# Designing a minibinder against DafA

The target was the DafA protein from Desulfovibrionaceae.

Target sequence: MEIKHIVIAGSLPARSERLSLAQVQELTGLDSAVVGELIELGWITPERTTSEAFLFRSRDVYRLRKLDRIKRDFELPLLGASIVVDLLERIEYLEGKVNELHRLL

Starting binder sequence: MTEEERRERKRRRFEAFGELIIAAAKRGGVPPEELEYAELALEYVLAAISDDDEDEEEFQELGEEFRRRLKNR

Structure prediction before any mutation:
């Protein structure tokens, strides 16, 4: 095993874009039980480590903050808030694709 | 404000929000099947905040459907 391969592998910035559950809770203010329920629903799909720990992406924090705001603003059950956030993201994505096509035409 | 009044205000606020979502989707030209999905999702949320017993079966059926869709994404 070459030393430079070891250094290159160890220097990859994968950790800078991956967040622990504790970091997610600090950034979102959500309880671990809530995050756990969203994982069980399949709404967020973090990577799992060998020891039951979860690794989240920064996008997961973004989505969780939107969910918390929608849930609070409309006083929704968790599943309902998650569906609304999915819908908003879906519409935003599709609207962007349509606008891009209109510019090409 | 009474609980009933608060719940009714919540419902009206969500209905107004839903109208904005549908208008944005239509203005964006999203496909008809996406409009149907959006309408179904908004109906589910309205059922979820309803306190009518007659909506309970619809709420459970829609909830099962959306749980299924989430797992299949």
């Amino acid at each position: 095993m070459e030393i430079k391969h070891i250094v290159i592998a160890g220097s990859l910035p994968a950790r800078s874009e991956r967040l622990s559950l504790a970091q997610v809770q600090e950034l979102t203010g959500l309880d671990s039980a809530v995050v756990g329920e969203l994982i069980e629903l399949g709404w967020i799909t973090p990577e799992r480590t060998t020891s039951e720990a979860f690794l989240f992406r920064s996008r997961d924090v973004y989505r969780l903050r939107k969910l918390d705001r929608i849930k609070r603003d409309f006083e929704l059950p968790l599943l309902g808030a998650s569906i609304v956030v999915d819908l908003l993201e879906r519409i935003e994505y599709l609207e962007g694709k349509v606008n891009e096509l209109h510019r090409l035409l | 404000m009474t609980e009933e009044e608060r719940r009714e205000r919540k419902r009206r606020r969500f209905e107004a929000f839903g109208e904005l979502i549908i208008a944005a989707a239509k203005r964006g030209g999203v496909p008809p099947e996406e409009l149907e999905y959006a309408e179904l999702a908004l109906e589910y949320v309205l059922a979820a905040i309803s306190d009518d017993d007659e909506d309970e079966e619809e709420f459970q059926e829609l909830g099962e459907e959306f749980r299924r869709r989430l797992k299949n994404r």

All structures and binding changes described here came from a computer model's assessment of predicted interfaces, not from measurements.

## Round 1: Lys10Glu/Arg73Leu

Lys10Glu/Arg73Leu ranked lower than the starting design, which remained the baseline, the best design so far. The substitutions removed positive charges from the binder's first helix and its tail. Neither design could be placed reliably on the target, so no contacts explained the result.

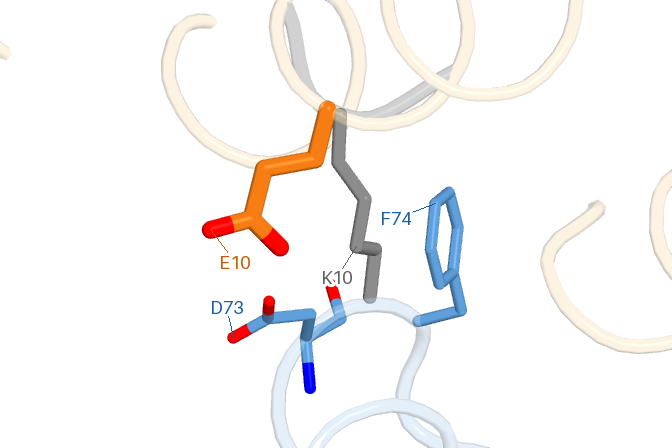
Lys10Glu near target Asp73 and Phe74, with the old binder overlaid on the new pose, the old side chain in gray, the new one in orange and target residues in blue. Throughout, dashed lines are the polar contacts of just the one model drawn; some don't hold up in repeat predictions, and the text doesn't count them.

## Round 2: Arg13Leu/Gly28Lys

Arg13Leu/Gly28Lys was computed to be unfavorable and was dropped. Within the binder's first helix, it exchanged a charged side chain for a hydrophobic one and put a long, charged lysine in place of glycine. The binding geometry stayed uncertain, leaving the cause open.

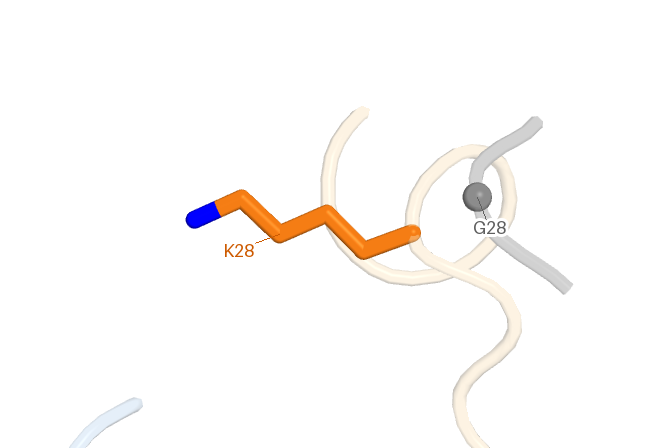
Gly28Lys, with the old binder overlaid on the new pose and no target residue near enough to draw.

## Round 3: Phe14Met/Ile21Leu/Phe66Ala

Phe14Met/Ile21Leu/Phe66Ala gave a predicted loss, so the baseline stood. Aromatic rings disappeared from the binder's first and third helices, while position 21 changed shape but stayed hydrophobic. Again, there was no trustworthy complex to interpret.

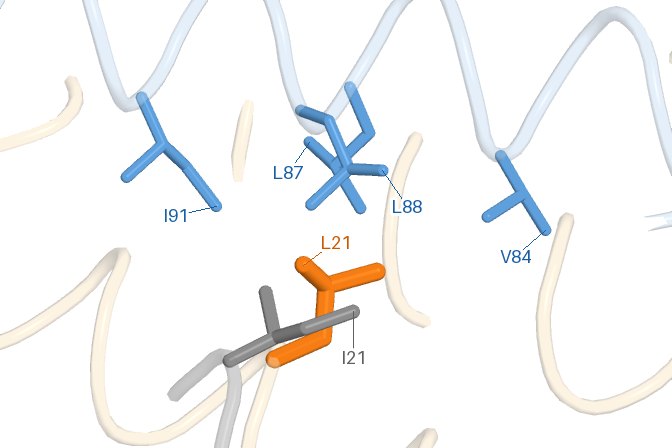
Ile21Leu beside target Val84, Leu87, Leu88 and Ile91.

## Round 4: Gly28Ala/Val45Ala

Gly28Ala/Val45Ala ranked lower and was discarded. It added a methyl group to the binder's first helix and trimmed a branched side chain in the second. With the binder's placement unresolved, the two effects could not be separated.

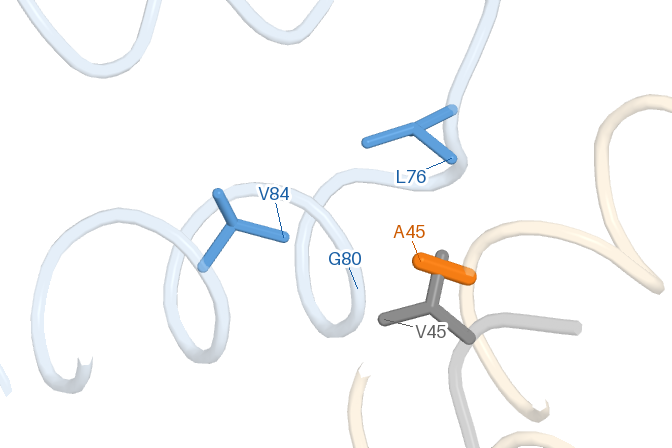
Val45Ala near target Leu76, Gly80 and Val84.

## Round 5: Gly28Ala/Glu56Asn/Phe66Leu

Gly28Ala/Glu56Asn/Phe66Leu produced a large predicted gain and became the baseline. For the first time, the binder had a well-defined position on the target. Its Leu66, in the third helix, rested against target Ile83, and its Ala28 grazed target Ile91, Leu94 and Glu95. Asn56, in a binder loop, made no consistent contact.

Alanine generally supports a helix better than glycine, and leucine may have fitted more easily than a rigid ring. However, Gly28Ala had also appeared in the unfavorable round 4, and no single substitution could take the credit.

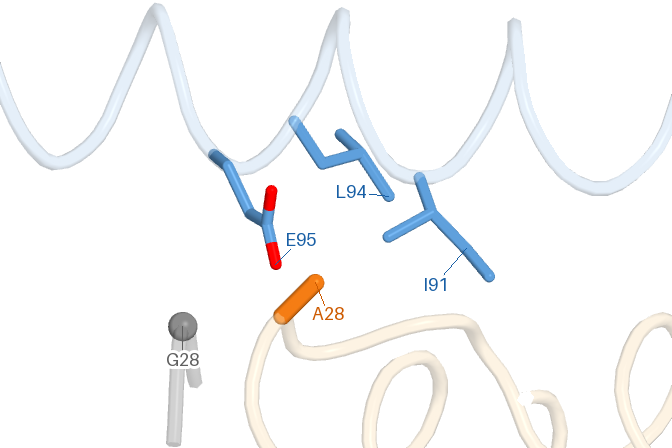
Gly28Ala beside target Ile91, Leu94 and Glu95.

## Round 6: Ala38Phe/Ser50Gly

Ala38Phe/Ser50Gly was computed to be favorable and was carried forward. In the binder's second helix, Ala38 had reached only target Leu87, whereas phenylalanine also lay against Arg90 and Ile91. The ring plausibly covered nonpolar surface that a methyl group left exposed, although the loop substitution at position 50, which made no steady contact before or after, may also have contributed.

Elsewhere, binder Ala41 and Val45 gained contacts with target Leu87 and Val84, respectively, and binder Arg67 formed a hydrogen bond to the backbone of target Leu41. Binder Phe14 parted from target Leu76, as did binder Tyr44 from target Leu79.

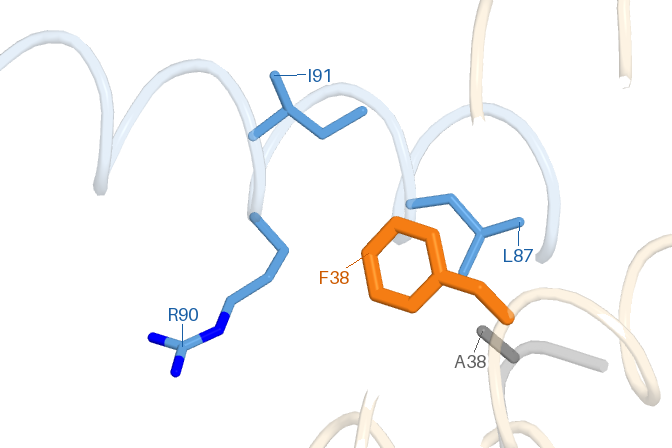
Ala38Phe with target Leu87, Arg90 and Ile91.

## Round 7: Phe17His/Leu42Val/Glu54Asp

Phe17His/Leu42Val/Glu54Asp ranked far lower and was not kept. At binder position 17, histidine retained the contact with target Phe74 but lost Val84. The shorter Val42 only skimmed target Leu87, where leucine had sat firmly, and the binder's Asp54 lay near the like charge of target Glu37.

Poorer hydrophobic coverage and repulsion were both plausible causes. New backbone hydrogen bonds from binder Gly50 to target Phe74 and Glu75 did not rescue the variant.

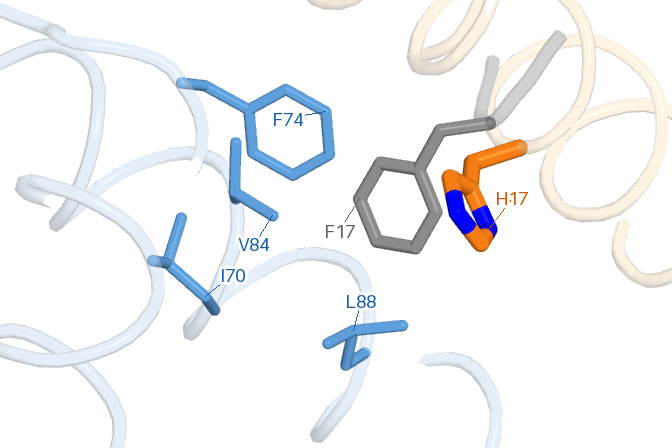
Phe17His among target Ile70, Phe74, Val84 and Leu88.

## Round 8: Phe14Tyr/Ala24Ile/Val45Trp

Phe14Tyr/Ala24Ile/Val45Trp brought a large predicted loss and was rejected. In the baseline, binder Phe14 met target Phe74 and Val84, binder Ala24 met target Ile91, and binder Val45 nestled among target Leu76, Gly80, Ile83 and Val84. All three replacements added bulk, and the variant could not be placed reliably. Crowding, perhaps from tryptophan in valine's snug site, was a reasonable but unconfirmed explanation.

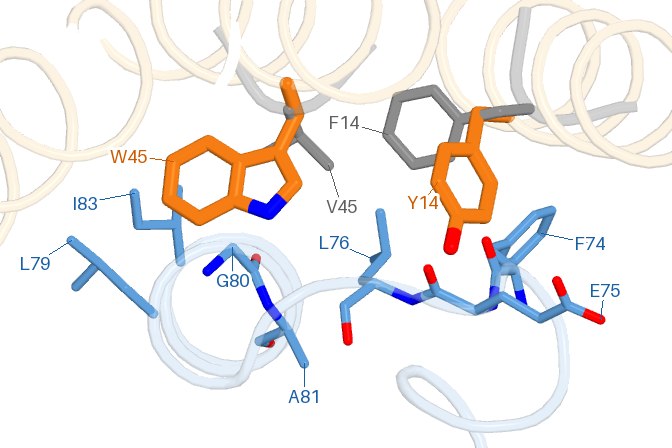
Val45Trp and Phe14Tyr, with the variant overlaid on the earlier pose, near target Phe74, Leu76, Gly80 and Ile83.

## Round 9: Glu34His/Glu64Asp

Glu34His/Glu64Asp was computed to be strongly unfavorable, leaving the baseline unchanged. Glu34, in the binder's second helix, had lain against target Arg90 and formed a salt bridge with it, while binder Glu64 had only brushed target Leu41 and Leu79. Mostly neutral histidine would be a poor replacement in that charge pair, though the variant yielded no dependable structure to confirm this.

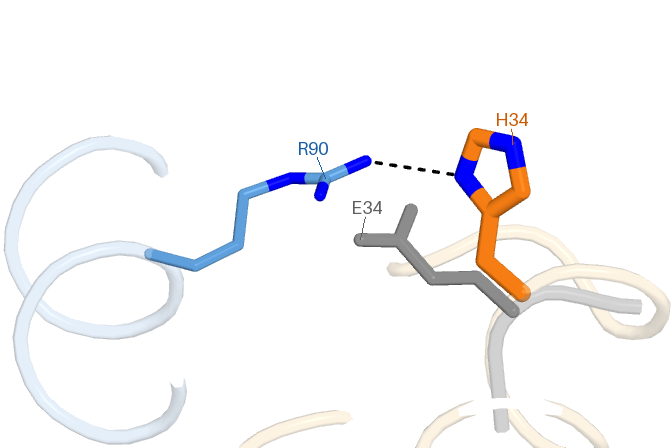
Glu34His beside target Arg90.

## Round 10: Ala24Met/Ile49Val

Ala24Met/Ile49Val ranked higher and became the baseline. Binder Met24 contacted target Ile91, as alanine had. In the loop after the binder's second helix, Ile49 had touched target Leu76, and the smaller valine reached both Leu76 and Phe74.

The neighboring backbone also engaged: binder Gly50 hydrogen-bonded to the backbone of target Phe74 and Glu75, and binder Asp51 to that of Glu75. Valine may have let the loop settle closer, but its effect was not separated from that of methionine.

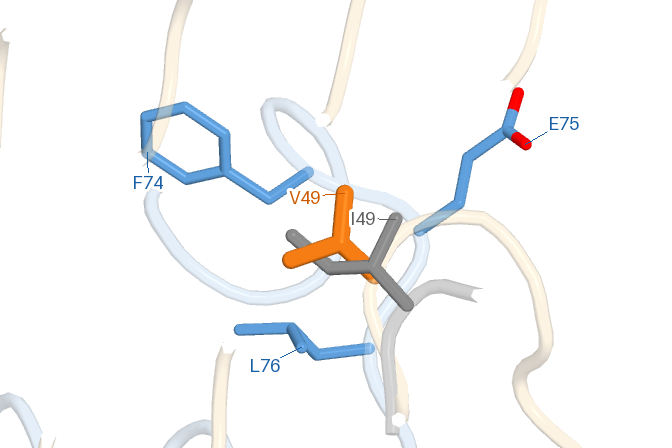
Ile49Val with target Phe74, Glu75 and Leu76.

## Round 11: Glu34Asp/Arg67Phe

Glu34Asp/Arg67Phe led to a predicted loss and was set aside. Binder Asp34 preserved the salt bridge to target Arg90 but lacked glutamate's additional packing. In the binder's third helix, Phe67 leaned on target Leu41 and Trp43, giving up arginine's hydrogen bond to the Leu41 backbone, contact with Ile83 and salt bridge to Asp86. The ring's new contacts apparently did not make up for the combined losses.

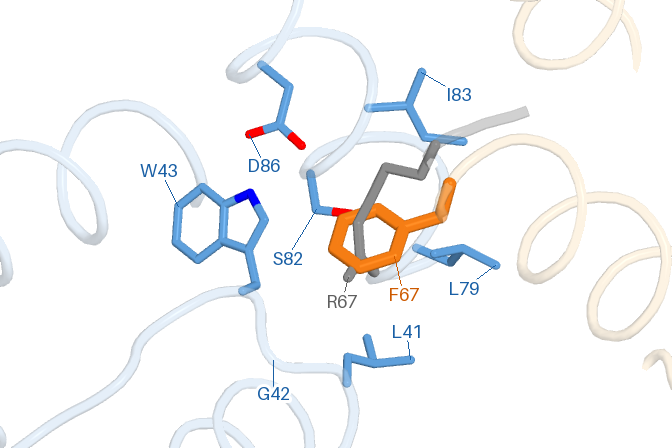
Arg67Phe near target Leu41, Trp43, Ile83 and Asp86.

## Round 12: Phe14Met/Gln60Tyr

Phe14Met/Gln60Tyr ranked lower and was dropped. Binder Met14 still reached target Phe74 but no longer Val84, while binder Tyr60 contacted target Leu79 as glutamine had. The binder's loop also loosened, with Val49 leaving target Phe74 and Leu76, and Gly50 losing its hydrogen bond to Phe74. The ring at position 14 may have helped organize this corner of the interface.

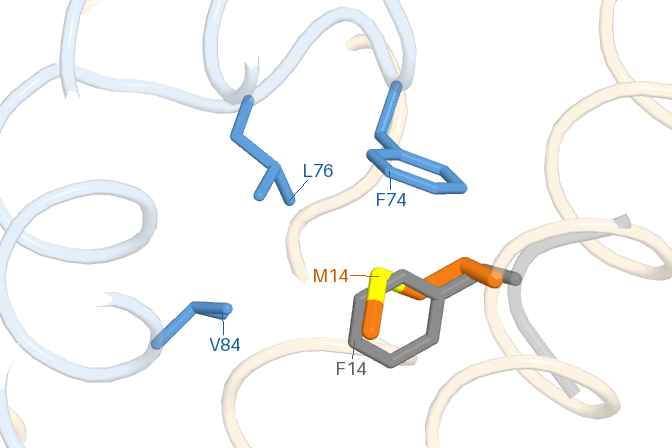
Phe14Met beside target Phe74, Leu76 and Val84.

## Round 13: Glu34Arg/Phe38Ile

Glu34Arg/Phe38Ile gave a large predicted loss and was discarded. Binder Arg34 placed a positive charge beside target Arg90, replacing a salt bridge with likely repulsion. Binder Ile38 kept target Leu87 but fell short of Arg90 and Ile91, which the ring had covered. Both substitutions disturbed the same stretch of target helix, so either could have dominated.

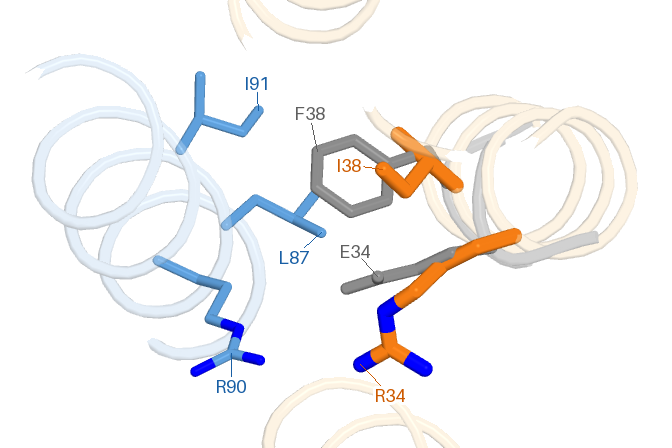
Phe38Ile and Glu34Arg with target Leu87, Arg90 and Ile91.

## Round 14: Phe14His/Met24Ala

Phe14His/Met24Ala was computed to be highly unfavorable, and the baseline held. The binder's position on the target became uncertain. Alanine at binder position 24 had sat against target Ile91 in earlier, well-defined complexes, so suspicion fell more on His14, a polar ring where phenylalanine had met hydrophobic target Phe74 and Val84. The paired substitution left that unproven.

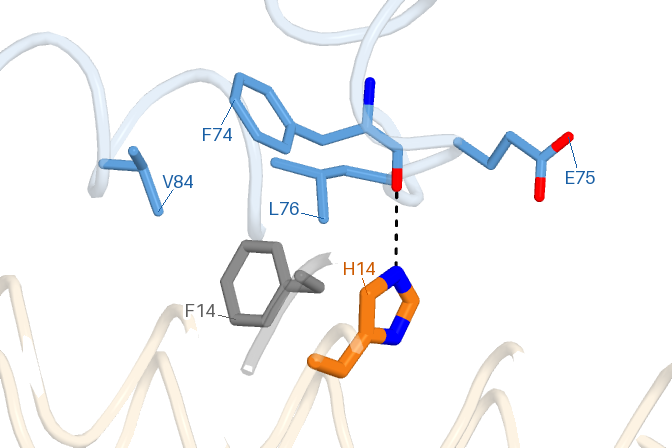
Phe14His near target Phe74, Glu75, Leu76 and Val84.

## Round 15: Asp51His/Gln60Val/Arg67Val

Asp51His/Gln60Val/Arg67Val ranked about level with the baseline and was not adopted. Binder His51 kept the backbone hydrogen bond to target Glu75. Neither valine made steady contact, so binder position 60 lost target Leu79 and position 67 lost target Leu41, Ile83 and Asp86. The contacts did not explain why this cost so little, but the result suggested that arginine at 67 was dispensable.

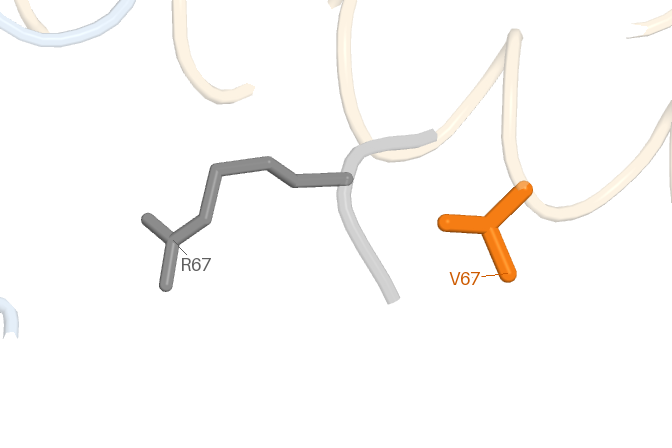
Arg67Val, with the old binder overlaid on the new pose and no target residue within drawing distance.

## Round 16: Asp51Asn/Lys71Asn

Asp51Asn/Lys71Asn was computed to be roughly neutral, so the baseline stayed. Binder Asn51 retained the bond to target Glu75, as expected for an interaction between backbones. Binder position 71 traded a glancing contact with target Gly42 for one with Asp86. Binder Glu54 lost its contacts with target Lys71, Pro77 and Leu78 without an evident penalty.

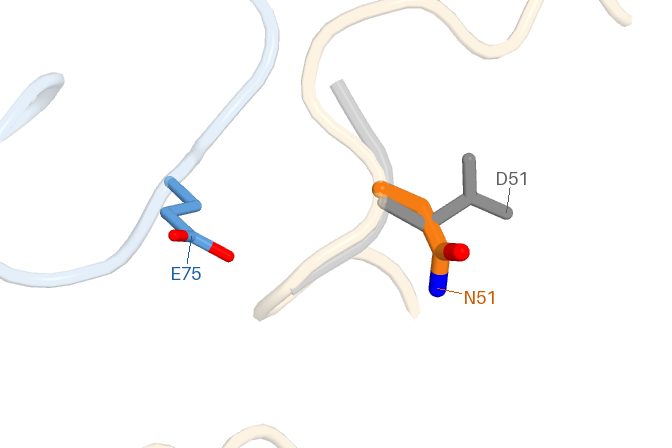
Asp51Asn beside target Glu75.

## Round 17: Lys10Glu/Phe38Trp

Lys10Glu/Phe38Trp resulted in a predicted loss and was not kept. Binder Trp38 covered target Leu87, Arg90 and Ile91, just as phenylalanine had. The clearer change was at binder position 10: lysine had hydrogen-bonded to the backbone of target Asp73 and lain along Phe74 and Glu75, whereas glutamate only grazed Asp73 and Phe74. A negative charge probably suited this acidic loop poorly, although a cost from the larger ring could not be excluded.

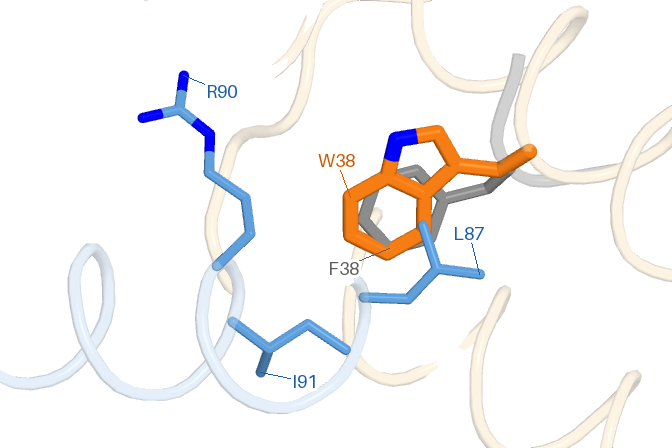
Phe38Trp with target Leu87, Arg90 and Ile91.

## Round 18: Ala48Met/Phe59Val

Ala48Met/Phe59Val left the ranking essentially unchanged and was not carried forward. Binder Met48 kept alanine's contact with target Pro77 and extended to Gly80, while binder Val59 lost the contact that phenylalanine had made with Pro77. The effects may have offset each other, or both may have been small.

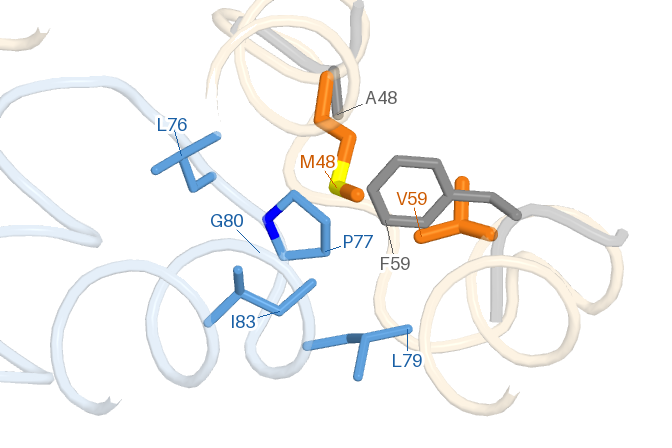
Ala48Met and Phe59Val around target Pro77, Leu79 and Gly80.

## Round 19: Phe14Leu/Ala28Gly

Phe14Leu/Ala28Gly ranked far lower and was rejected. The binder lost both the ring that had met target Phe74 and Val84 and the methyl group that had brushed target Ile91, Leu94, Glu95 and Val98. No reliable complex emerged. Reduced hydrophobic coverage and a more flexible first helix were both possible causes.

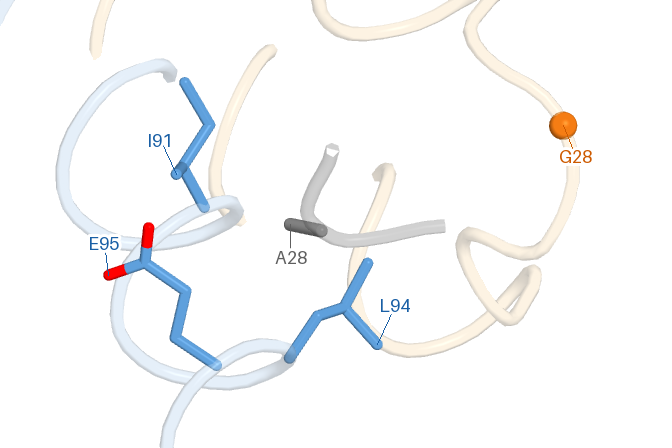
Ala28Gly, with the variant overlaid on the earlier pose, near target Ile91, Leu94 and Glu95.

## The best design and what DafA wants from a binder

The round 10 design was the best overall and ranked far above the start. It carried Ala24Met/Gly28Ala/Ala38Phe/Ile49Val/Ser50Gly/Glu56Asn/Phe66Leu.

Final binder sequence: MTEEERRERKRRRFEAFGELIIAMAKRAGVPPEELEYFELALEYVLAAVGDDDEDNEEFQELGEELRRRLKNR

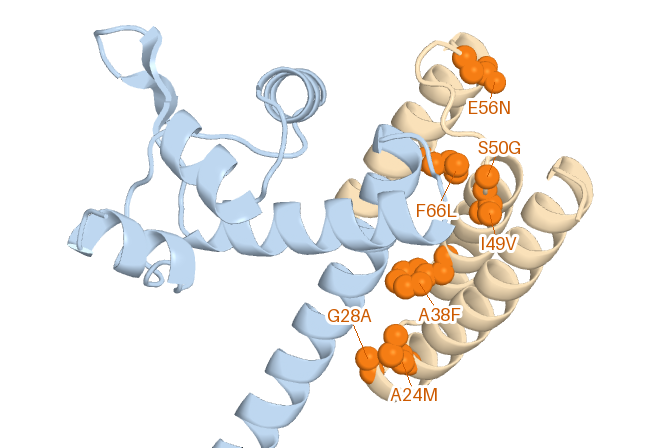
The whole final complex, with the target in pale blue, the binder in pale orange and side chains that differ from the start as orange spheres.

Because substitutions always came in groups, preferences at single positions remained inferences. The predictions favored well-fitted hydrophobic side chains along the binder's first two helices: phenylalanine at 14 and 17 against target Phe74, phenylalanine at 38 across target Leu87, Arg90 and Ile91, leucine at 42 on target Leu87, and a compact valine at 45 beside target Gly80. Binder Met24 and Ala28, near target Ile91, and Leu66 in the third helix also belonged to favorable combinations.

Around that core, the predictions favored complementary charges, with binder Glu34 facing target Arg90 and binder Lys10 facing the target's acidic Asp73 to Glu75 loop. Small residues at binder positions 49 and 50 accompanied backbone pairing with that same loop. Binder positions 48, 51, 59, 60, 67 and 71 tolerated at least some change.

The predictions argued against replacing binder Phe14, making position 17 polar, putting glycine at 28, adding bulk at 45, shrinking 38 or 42, or reversing the charge at 10 or 34.